A phenylalanine sits on a loop of TsaE, flanked by threonines and a short way along the chain from a strand bearing valine and proline. This was the site for a 93-residue minibinder against the tRNA threonylcarbamoyladenosine biosynthesis protein TsaE from Alphaproteobacteria. All structures and effects described here came from computation, and none from experiment.

Target sequence: METWGASELAGEAETAAAARRLAPLLRPGDCLLLSGEIGAGKSTFARALIRAALGDEEAEVPSPTFTLVQPYAAPVAEIWHADLYRLGDPGEVAELGLWEALEDGAICLIEWPERLEGSTPVGALHLHLQAGEHAHRLALSGPQAWRDRLEAAFDPV

Starting binder: MRDLDLSALEKATDPEEIFEQMEINKLEIRDVFYALEEEDDEDAEERAAYREEFEQAAPAFLSLARDGDARKLRSAKTPFIAMFRRIARALLR

Structure prediction before any mutation:
Amino acid sequence: METWGASELAGEAETAAAARRLAPLLRPGDCLLLSGEIGAGKSTFARALIRAALGDEEAEVPSPTFTLVQPYAAPVAEIWHADLYRLGDPGEVAELGLWEALEDGAICLIEWPERLEGSTPVGALHLHLQAGEHAHRLALSGPQAWRDRLEAAFDPV
Amino acid sequence: MRDLDLSALEKATDPEEIFEQMEINKLEIRDVFYALEEEDDEDAEERAAYREEFEQAAPAFLSLARDGDARKLRSAKTPFIAMFRRIARALLR
């Protein structure tokens, strides 16, 4: 599956703005896989996305690096924010209940999806954040249905 | 806290029982965090991080368990148990 979208993000504000543009496009059962190195803006993106989906810009949205999963009750659906950085054993993924939640209509937002070792939902949106010298990049990949849905949200102004 | 006993929660299928057992297990972990509150050892920063994440996650899972249908209650129960086990292993090592 190839990258079909890319944006340059000059700083944290632009990263947050991209997340806020995505939030109203979310639907029950969506899975978003957020990859990138430490410092690439994953937590900034996740926090802005969840705050926008909740309609609460003051919400505390830390990445759940130790407990791995943090749920939120958004108007569109439950959002399960997962951070798999400290996943110890690949078998532990089954215990997190992410896939059952998706089947029940929750939205899953997953940081460090590499720890899933390729066991990801077929319909997931892949978002890759890459730190650069002057700007970060957001690269998008996923099935055509996602590309069609996001076309307006990430078109240049 | 010496032993974590999740067996009642693991077996529970009734919504009120699931909620009650989650509340009980939440309070048990809070007691452990409180008992370790003054320990200043090499694990203190890690315990503080677990405590912070637990205090946000546990009430959120309980809200799902109270308000959901049977499927949503089971969906909240699974990650709650996983979180609880991770915390227990970290605190009792």
């Amino acid at each position: 599956m190839e990258t079909w979208g890319a944006s340059e993000l000059a700083g944290e504000a632009e990263t947050a703005a991209a997340a806020r543009r995505l939030a109203p496009l979310l639907r029950p059962g969506d899975c978003l896989l957020l990859s990138g190195e430490i410092g690439a803006g994953k937590s900034t993106f996740a926090r802005a996305l969840i705050r926008a989906a909740l309609g609460d810009e003051e919400a505390e949205v830390p990445s759940p690096t130790f407990t791995l999963v943090q749920p939120y009750a958004a108007p569109v659906a439950e959002i399960w924010h997962a951070d798999l950085y400290r996943l110890g054993d690949p078998g532990e993924v089954a215990e997190l209940g992410l896939w059952e939640a998706l089947e029940d209509g929750a939205i899953c937002l997953i940081e460090w999806p590499e720890r899933l070792e390729g066991s990801t939902p077929v319909g997931a949106l892949h978002l890759h954040l890459q730190a650069g010298e002057h700007a970060h990049r957001l690269a998008l990949s996923g099935p055509q249905a996602w590309r069609d849905r996001l076309e307006a949200a990430f078109d240049p102004v | 806290m010496r032993d974590l006993d999740l067996s009642a929660l693991e077996k529970a299928t009734d919504p009120e029982e699931i909620f009650e057992q989650m509340e009980i297990n939440k309070l048990e972990i809070r007691d452990v965090f409180y008992a370790l509150e003054e320990e200043d050892d090499e694990d203190a920063e890690e315990r503080a991080a677990y405590r912070e994440e637990f205090e946000q996650a546990a009430p959120a899972f309980l809200s799902l368990a109270r308000d959901g249908d049977a499927r949503k209650l089971r969906s909240a129960k699974t990650p709650f148990i996983a979180m609880f086990r991770r915390i227990a292993r970290a605190l009792l090592r």

The binder met the target with its third and fourth helices. Helix 3 ran past that phenylalanine, F66, and on to the target's V69 and P71, while helix 4 reached its W80, L96 and D104. Each variant was built on the working design, the best so far, and compared with it.

The first variant was Q56H/L64H/T78H. The binder's Q56 had hydrogen-bonded to the target's E60, Q70 and Y72, while L64 lay against P71 and E78, and T78 against E95. Incorporating the histidines was predicted to reduce affinity sharply. The complex could not be modelled reliably, and no single mutation could be blamed.

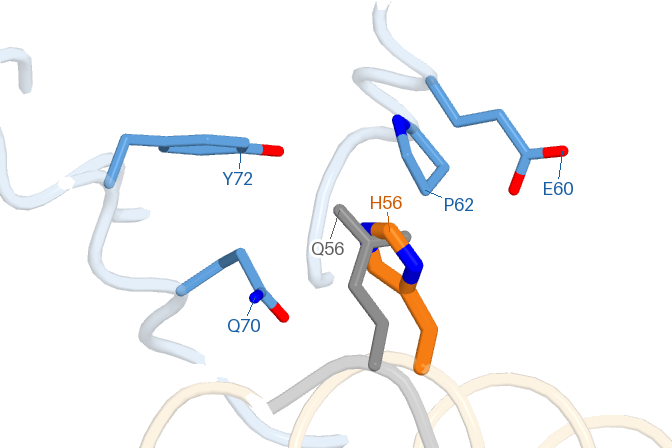
Q56H, with the old side chain in gray, the new one in orange and the target's E60, P62, Q70 and Y72 in blue. Throughout, dashed lines are the polar contacts of just the one model drawn; the discussion ignores those that don't recur across predictions.

In A49S/R71Y, the binder's alanine had touched F66 and its arginine had formed a salt bridge with D104. The predicted outcome was a large loss of binding. S49 made no lasting contact, and Y71 offered D104 a hydrogen bond without the charge. Either could have mattered, as could the binder's E53 losing touch with the side chain of T67.

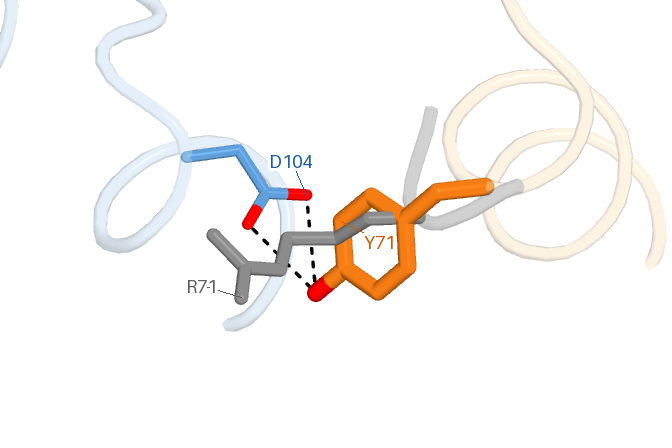
R71Y beside the target's D104.

Q56F put an aromatic ring in place of the glutamine that bonded to E60, Q70 and Y72. It seemed to leave modelled affinity where it was. The ring rested against those same residues and P62, so packing may have made up for the lost hydrogen bonds. The working design kept its glutamine.

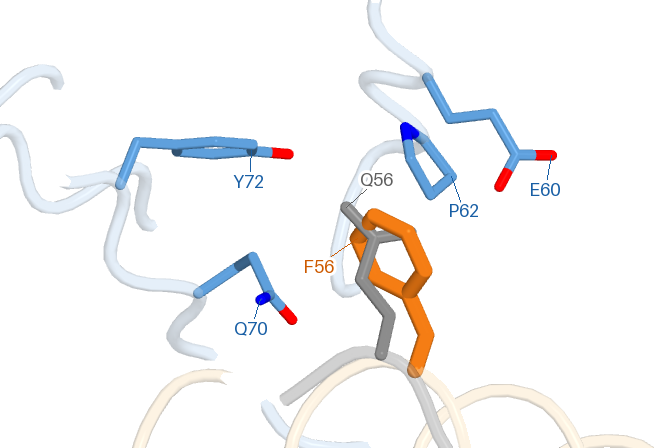
Q56F among the target's E60, P62, Q70 and Y72.

F61Y added a hydroxyl to the binder ring that sat on V69 and P71. In the screen, it was predicted to weaken binding greatly. No trustworthy pose emerged, so the contacts offered no explanation, though a buried hydroxyl is generally costly unless it finds a partner.

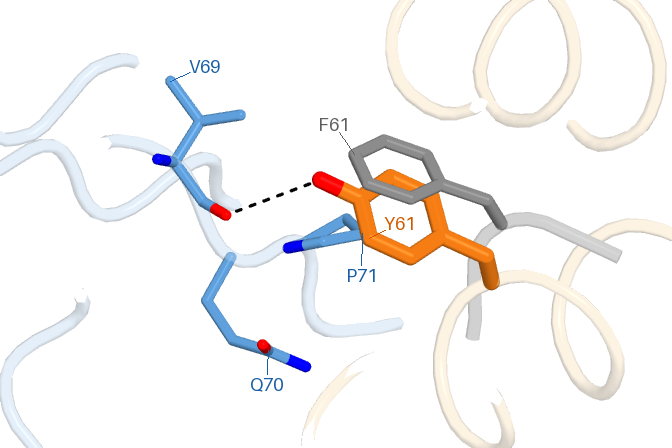
F61Y near the target's V69, Q70 and P71.

Q56R returned to the glutamine beside the target's E60, P62, Q70 and Y72. Incorporating it was predicted to boost affinity. The arginine kept the P62 contact and the backbone hydrogen bond to Q70, and formed a salt bridge with E60, a plausible source of the gain. Q56R entered the working design.

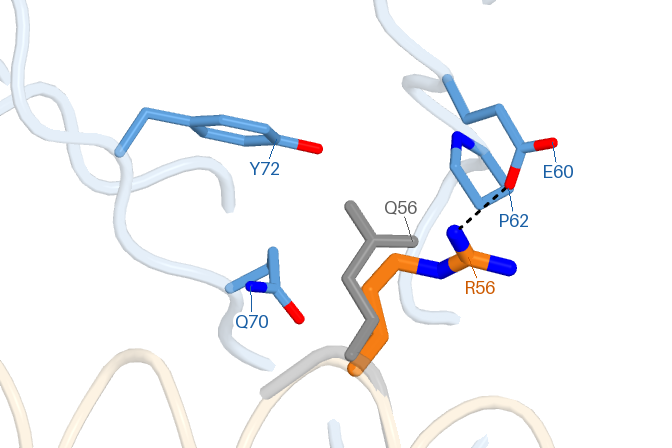
Q56R with the target's E60, P62, Q70 and Y72.

R86V shortened a binder arginine that hydrogen-bonded to the F66 backbone and leaned on L68. The computed outcome was a steep loss of binding. Valine only grazed those residues, probably because it lacks the reach, and its side chain cannot donate a hydrogen bond.

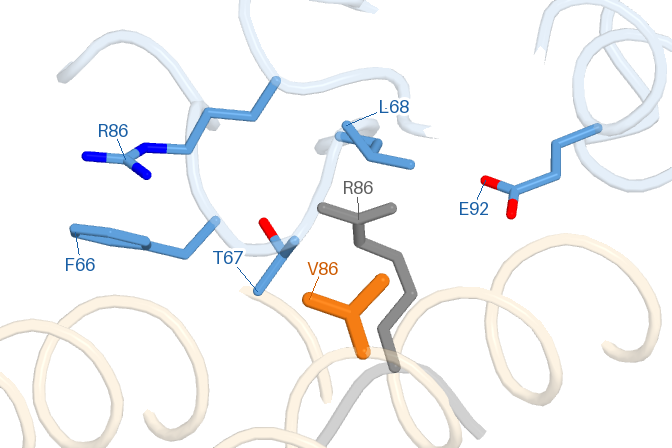
The binder's R86V facing the target's F66, T67, L68, R86 and E92.

R56F/R71S replaced the binder arginines paired with the target's E60 and D104. This appeared to leave predicted affinity lower. F56 lay against E60, P62, Q70 and Y72, and S71 hydrogen-bonded to D104, but the salt bridges were gone, which likely cost this design.

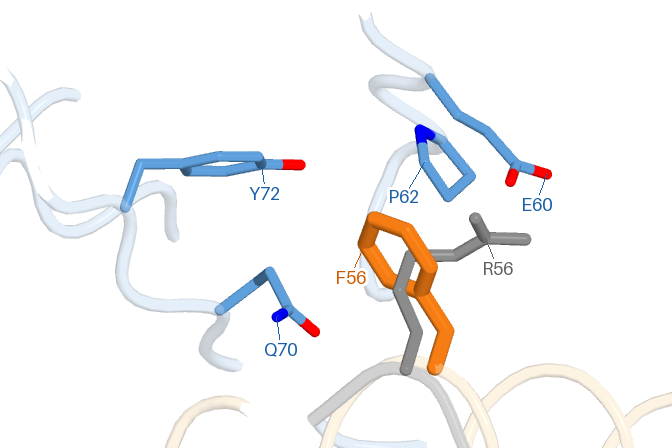
R56F alongside the target's E60, P62, Q70 and Y72.

F61Y/P79L changed the binder phenylalanine touching V69, P71 and W80, along with a helix 4 proline touching W80 and L96. The pair was predicted to strengthen binding. L79 spanned all of those hydrophobic residues, and Y61 hydrogen-bonded to the V69 backbone, although R56 lost its salt bridge.

F61Y had done badly alone, so the leucine may have filled the patch in a way that seated the tyrosine. Leucine also suits a helix better than proline does. P79L was never tested alone, however, and both mutations were carried forward.

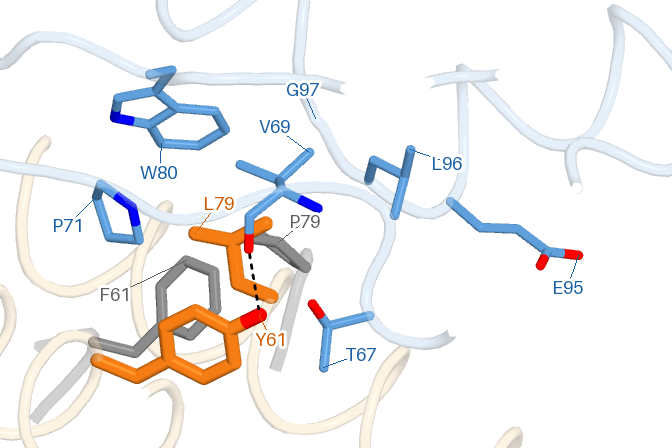
P79L and F61Y at the target surface that includes V69, P71, W80 and L96.

L79M altered the new leucine resting on V69, P71, W80 and L96. Incorporating methionine was expected to reduce affinity markedly. It held V69 and W80 but let go of P71 and L96, suggesting that the patch needed leucine's branched shape as well as its hydrophobicity.

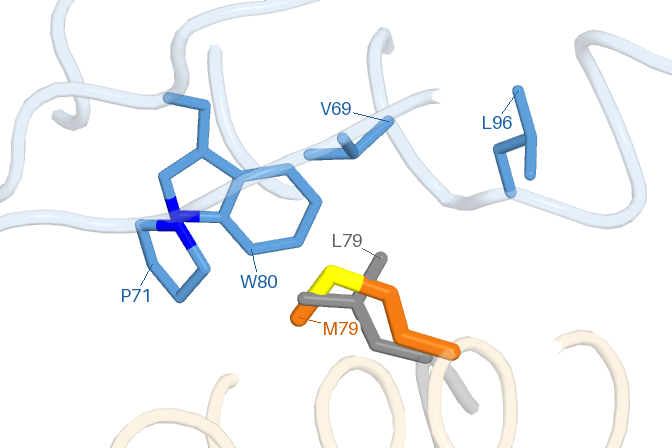
L79M against the target's V69, P71, W80 and L96.

R86M replaced the binder arginine that now lay against F66 and L68 and formed a salt bridge with E92. The predicted result was a major loss of binding. Methionine touched only F66. Its length apparently could not stand in for the arginine's charged tip.

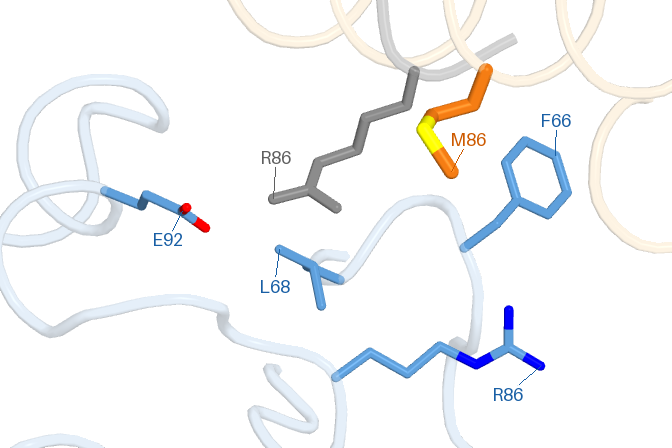
The binder's R86M near the target's F66, L68, R86 and E92.

Y50D/E53I/A60L changed helix 3, where Y50 touched F66, A60 touched P71, and E53 hydrogen-bonded to the backbone of T65, F66 and T67 and to the threonine side chains. It seemed to leave modelled affinity far lower, and no dependable pose was found. Isoleucine cannot make the glutamate's hydrogen bonds, making it a natural suspect, but the other mutations could also have hurt.

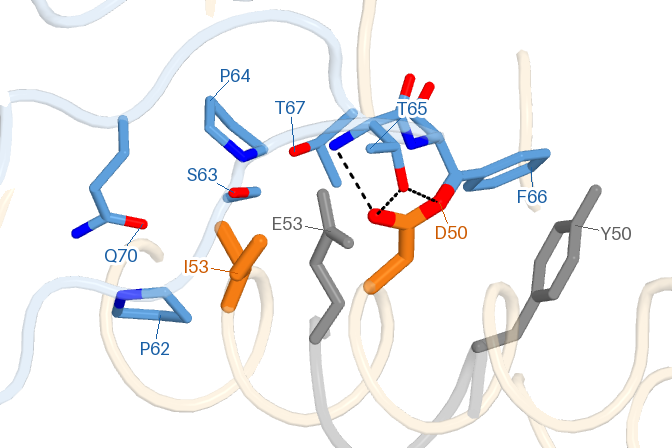
E53I and Y50D along the target's loop from P62 to T67, with Q70 nearby.

Y50W/R56F/R71S enlarged the binder ring on F66 and replaced arginines that by then had no salt bridges: R56 contacted P62 and Q70, and R71 rested on D104. The screen predicted stronger binding. W50 reached T67 as well as F66, F56 lay against E60, P62 and Q70, and S71 hardly met D104.

R56F/R71S had been unfavorable earlier. The tryptophan's broader face may have made the difference, or the arginines may have been cheaper to lose once unpaired. All three mutations joined the working design.

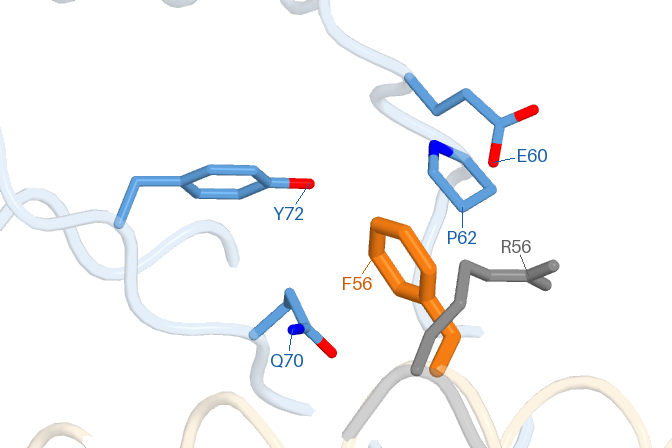
R56F next to the target's E60, P62, Q70 and Y72.

D69K/A82I combined a binder loop aspartate that had no stable target contact with an alanine touching L96. Incorporating the pair was predicted to cut affinity heavily. K69 also stayed clear of the target, while I82 touched E95 and L96, and the binder's T78 lost L96. Crowding by isoleucine was plausible, though the charge reversal could not be ruled out.

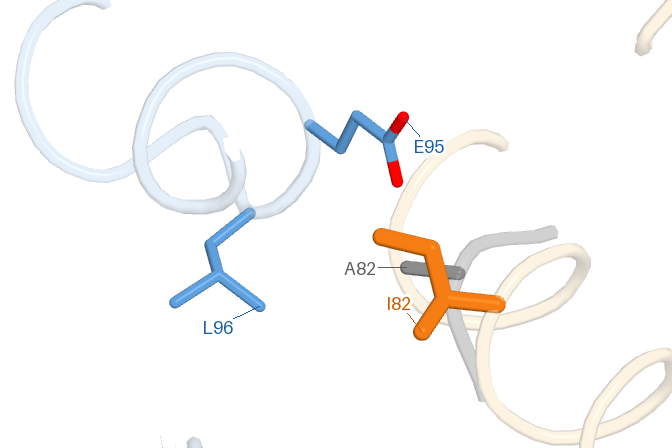
A82I beside the target's E95 and L96.

In E46L/R74A/T78K, the binder's E46 had touched F66, R74 had brushed D104, and T78 had rested on L96. The computed outcome was no real change in binding. L46 still met F66, A74 fell out of contact, and K78 traded L96 for a salt bridge with E100. Gains and losses may have cancelled, and the mutations were not kept.

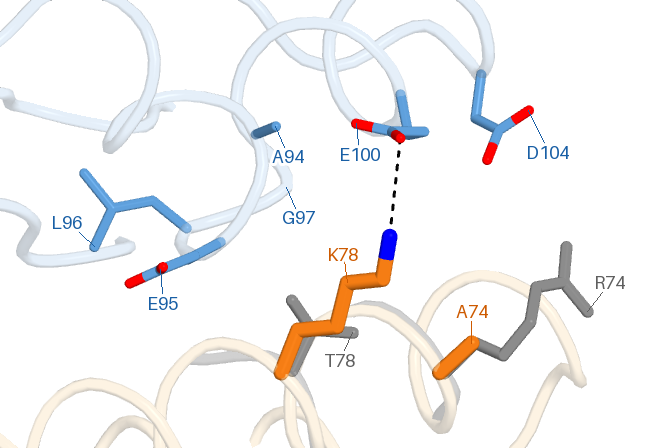
T78K and R74A near the target's E95, L96, E100 and D104.

R86M came up again in the updated working design, where the binder's arginine engaged the F66 backbone, L68 and E92. It appeared to leave predicted affinity much lower. Methionine lay against T67 and L68 but lost the hydrogen bond and salt bridge, again pointing to the value of the guanidinium group.

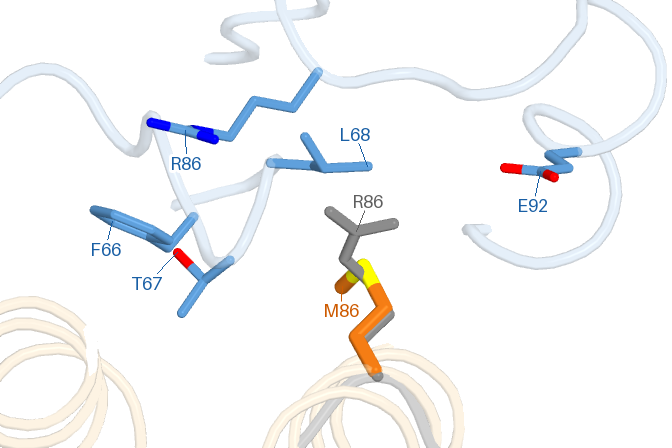
The binder's R86M with the target's F66, T67, L68, R86 and E92.

E46D/F56Y/S71N changed binder residues that touched F66, rested on E60, P62 and Q70, and skimmed D104, respectively. The variant was predicted to leave binding essentially unchanged. D46 drew away from F66, Y56 exchanged the E60 contact for a hydrogen bond to Y72, and N71 touched D104. These positions seemed to tolerate modest changes, and the working design stayed as it was.

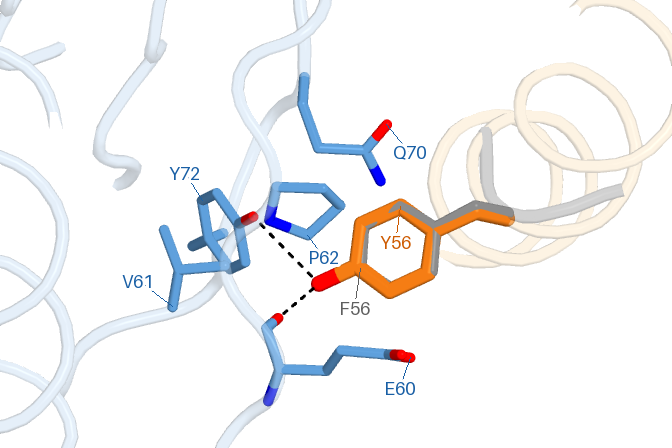
F56Y among the target's E60, V61, P62, Q70 and Y72.

E53N/A60E/L79W replaced the binder glutamate bonded to the F66 loop, the alanine on P71, and the leucine on V69, P71 and W80. Incorporating them was predicted to reduce affinity severely. N53 still bonded to the loop backbone but not to the threonine side chains, and E60 put a charge beside the target's P71. W79 touched only T67, perhaps being too large for the leucine's place, and Y61 lost its bond to V69. Any of these could have contributed.

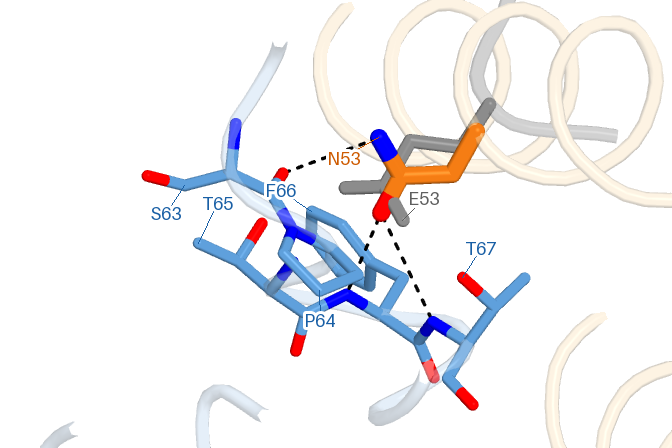
E53N at the target's S63, P64, T65, F66 and T67.

The best design overall was therefore the one completed by Y50W/R56F/R71S. Relative to the start it carried Y50W/Q56F/F61Y/R71S/P79L, and it was predicted to bind far better, with a confidently modelled interface.

Final binder: MRDLDLSALEKATDPEEIFEQMEINKLEIRDVFYALEEEDDEDAEERAAWREEFEFAAPAYLSLARDGDASKLRSAKTLFIAMFRRIARALLR

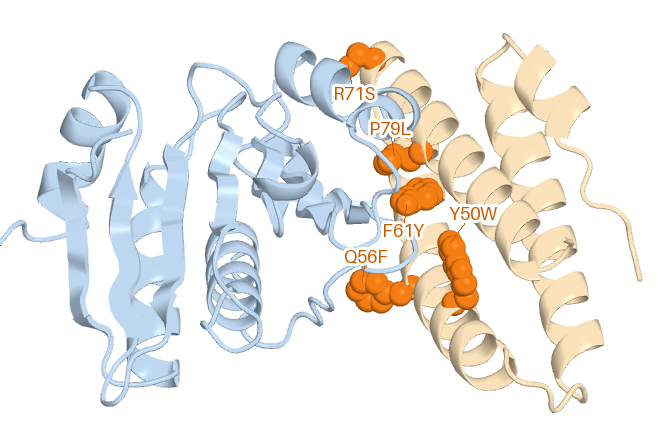
The final complex, with the target in pale blue, the binder in pale orange and the side chains that differ from the start as orange spheres.

The predictions favored a binder that held the target's F66 loop with both polar and aromatic side chains. That meant glutamate at binder position 53 to bond with T65 through T67, tryptophan at 50 to cover F66 and T67, and arginine at 86 to reach the F66 backbone and E92. On the hydrophobic patch of V69, P71 and W80, they favored leucine at 79, with tyrosine at 61 bonding to the V69 backbone. Position 56 accepted an aromatic ring or an arginine, depending on the rest of the design, and 46 and 71 looked flexible in the later designs.

The clearest things to avoid were hydrophobic replacements for the binder's R86, methionine at 79, and tyrosine at 61 while 79 remained proline. With less certainty, since the evidence came from combined mutations, the predictions also favored leaving E53 intact, avoiding tryptophan at 79, and keeping small alanines at 49, 60 and 82.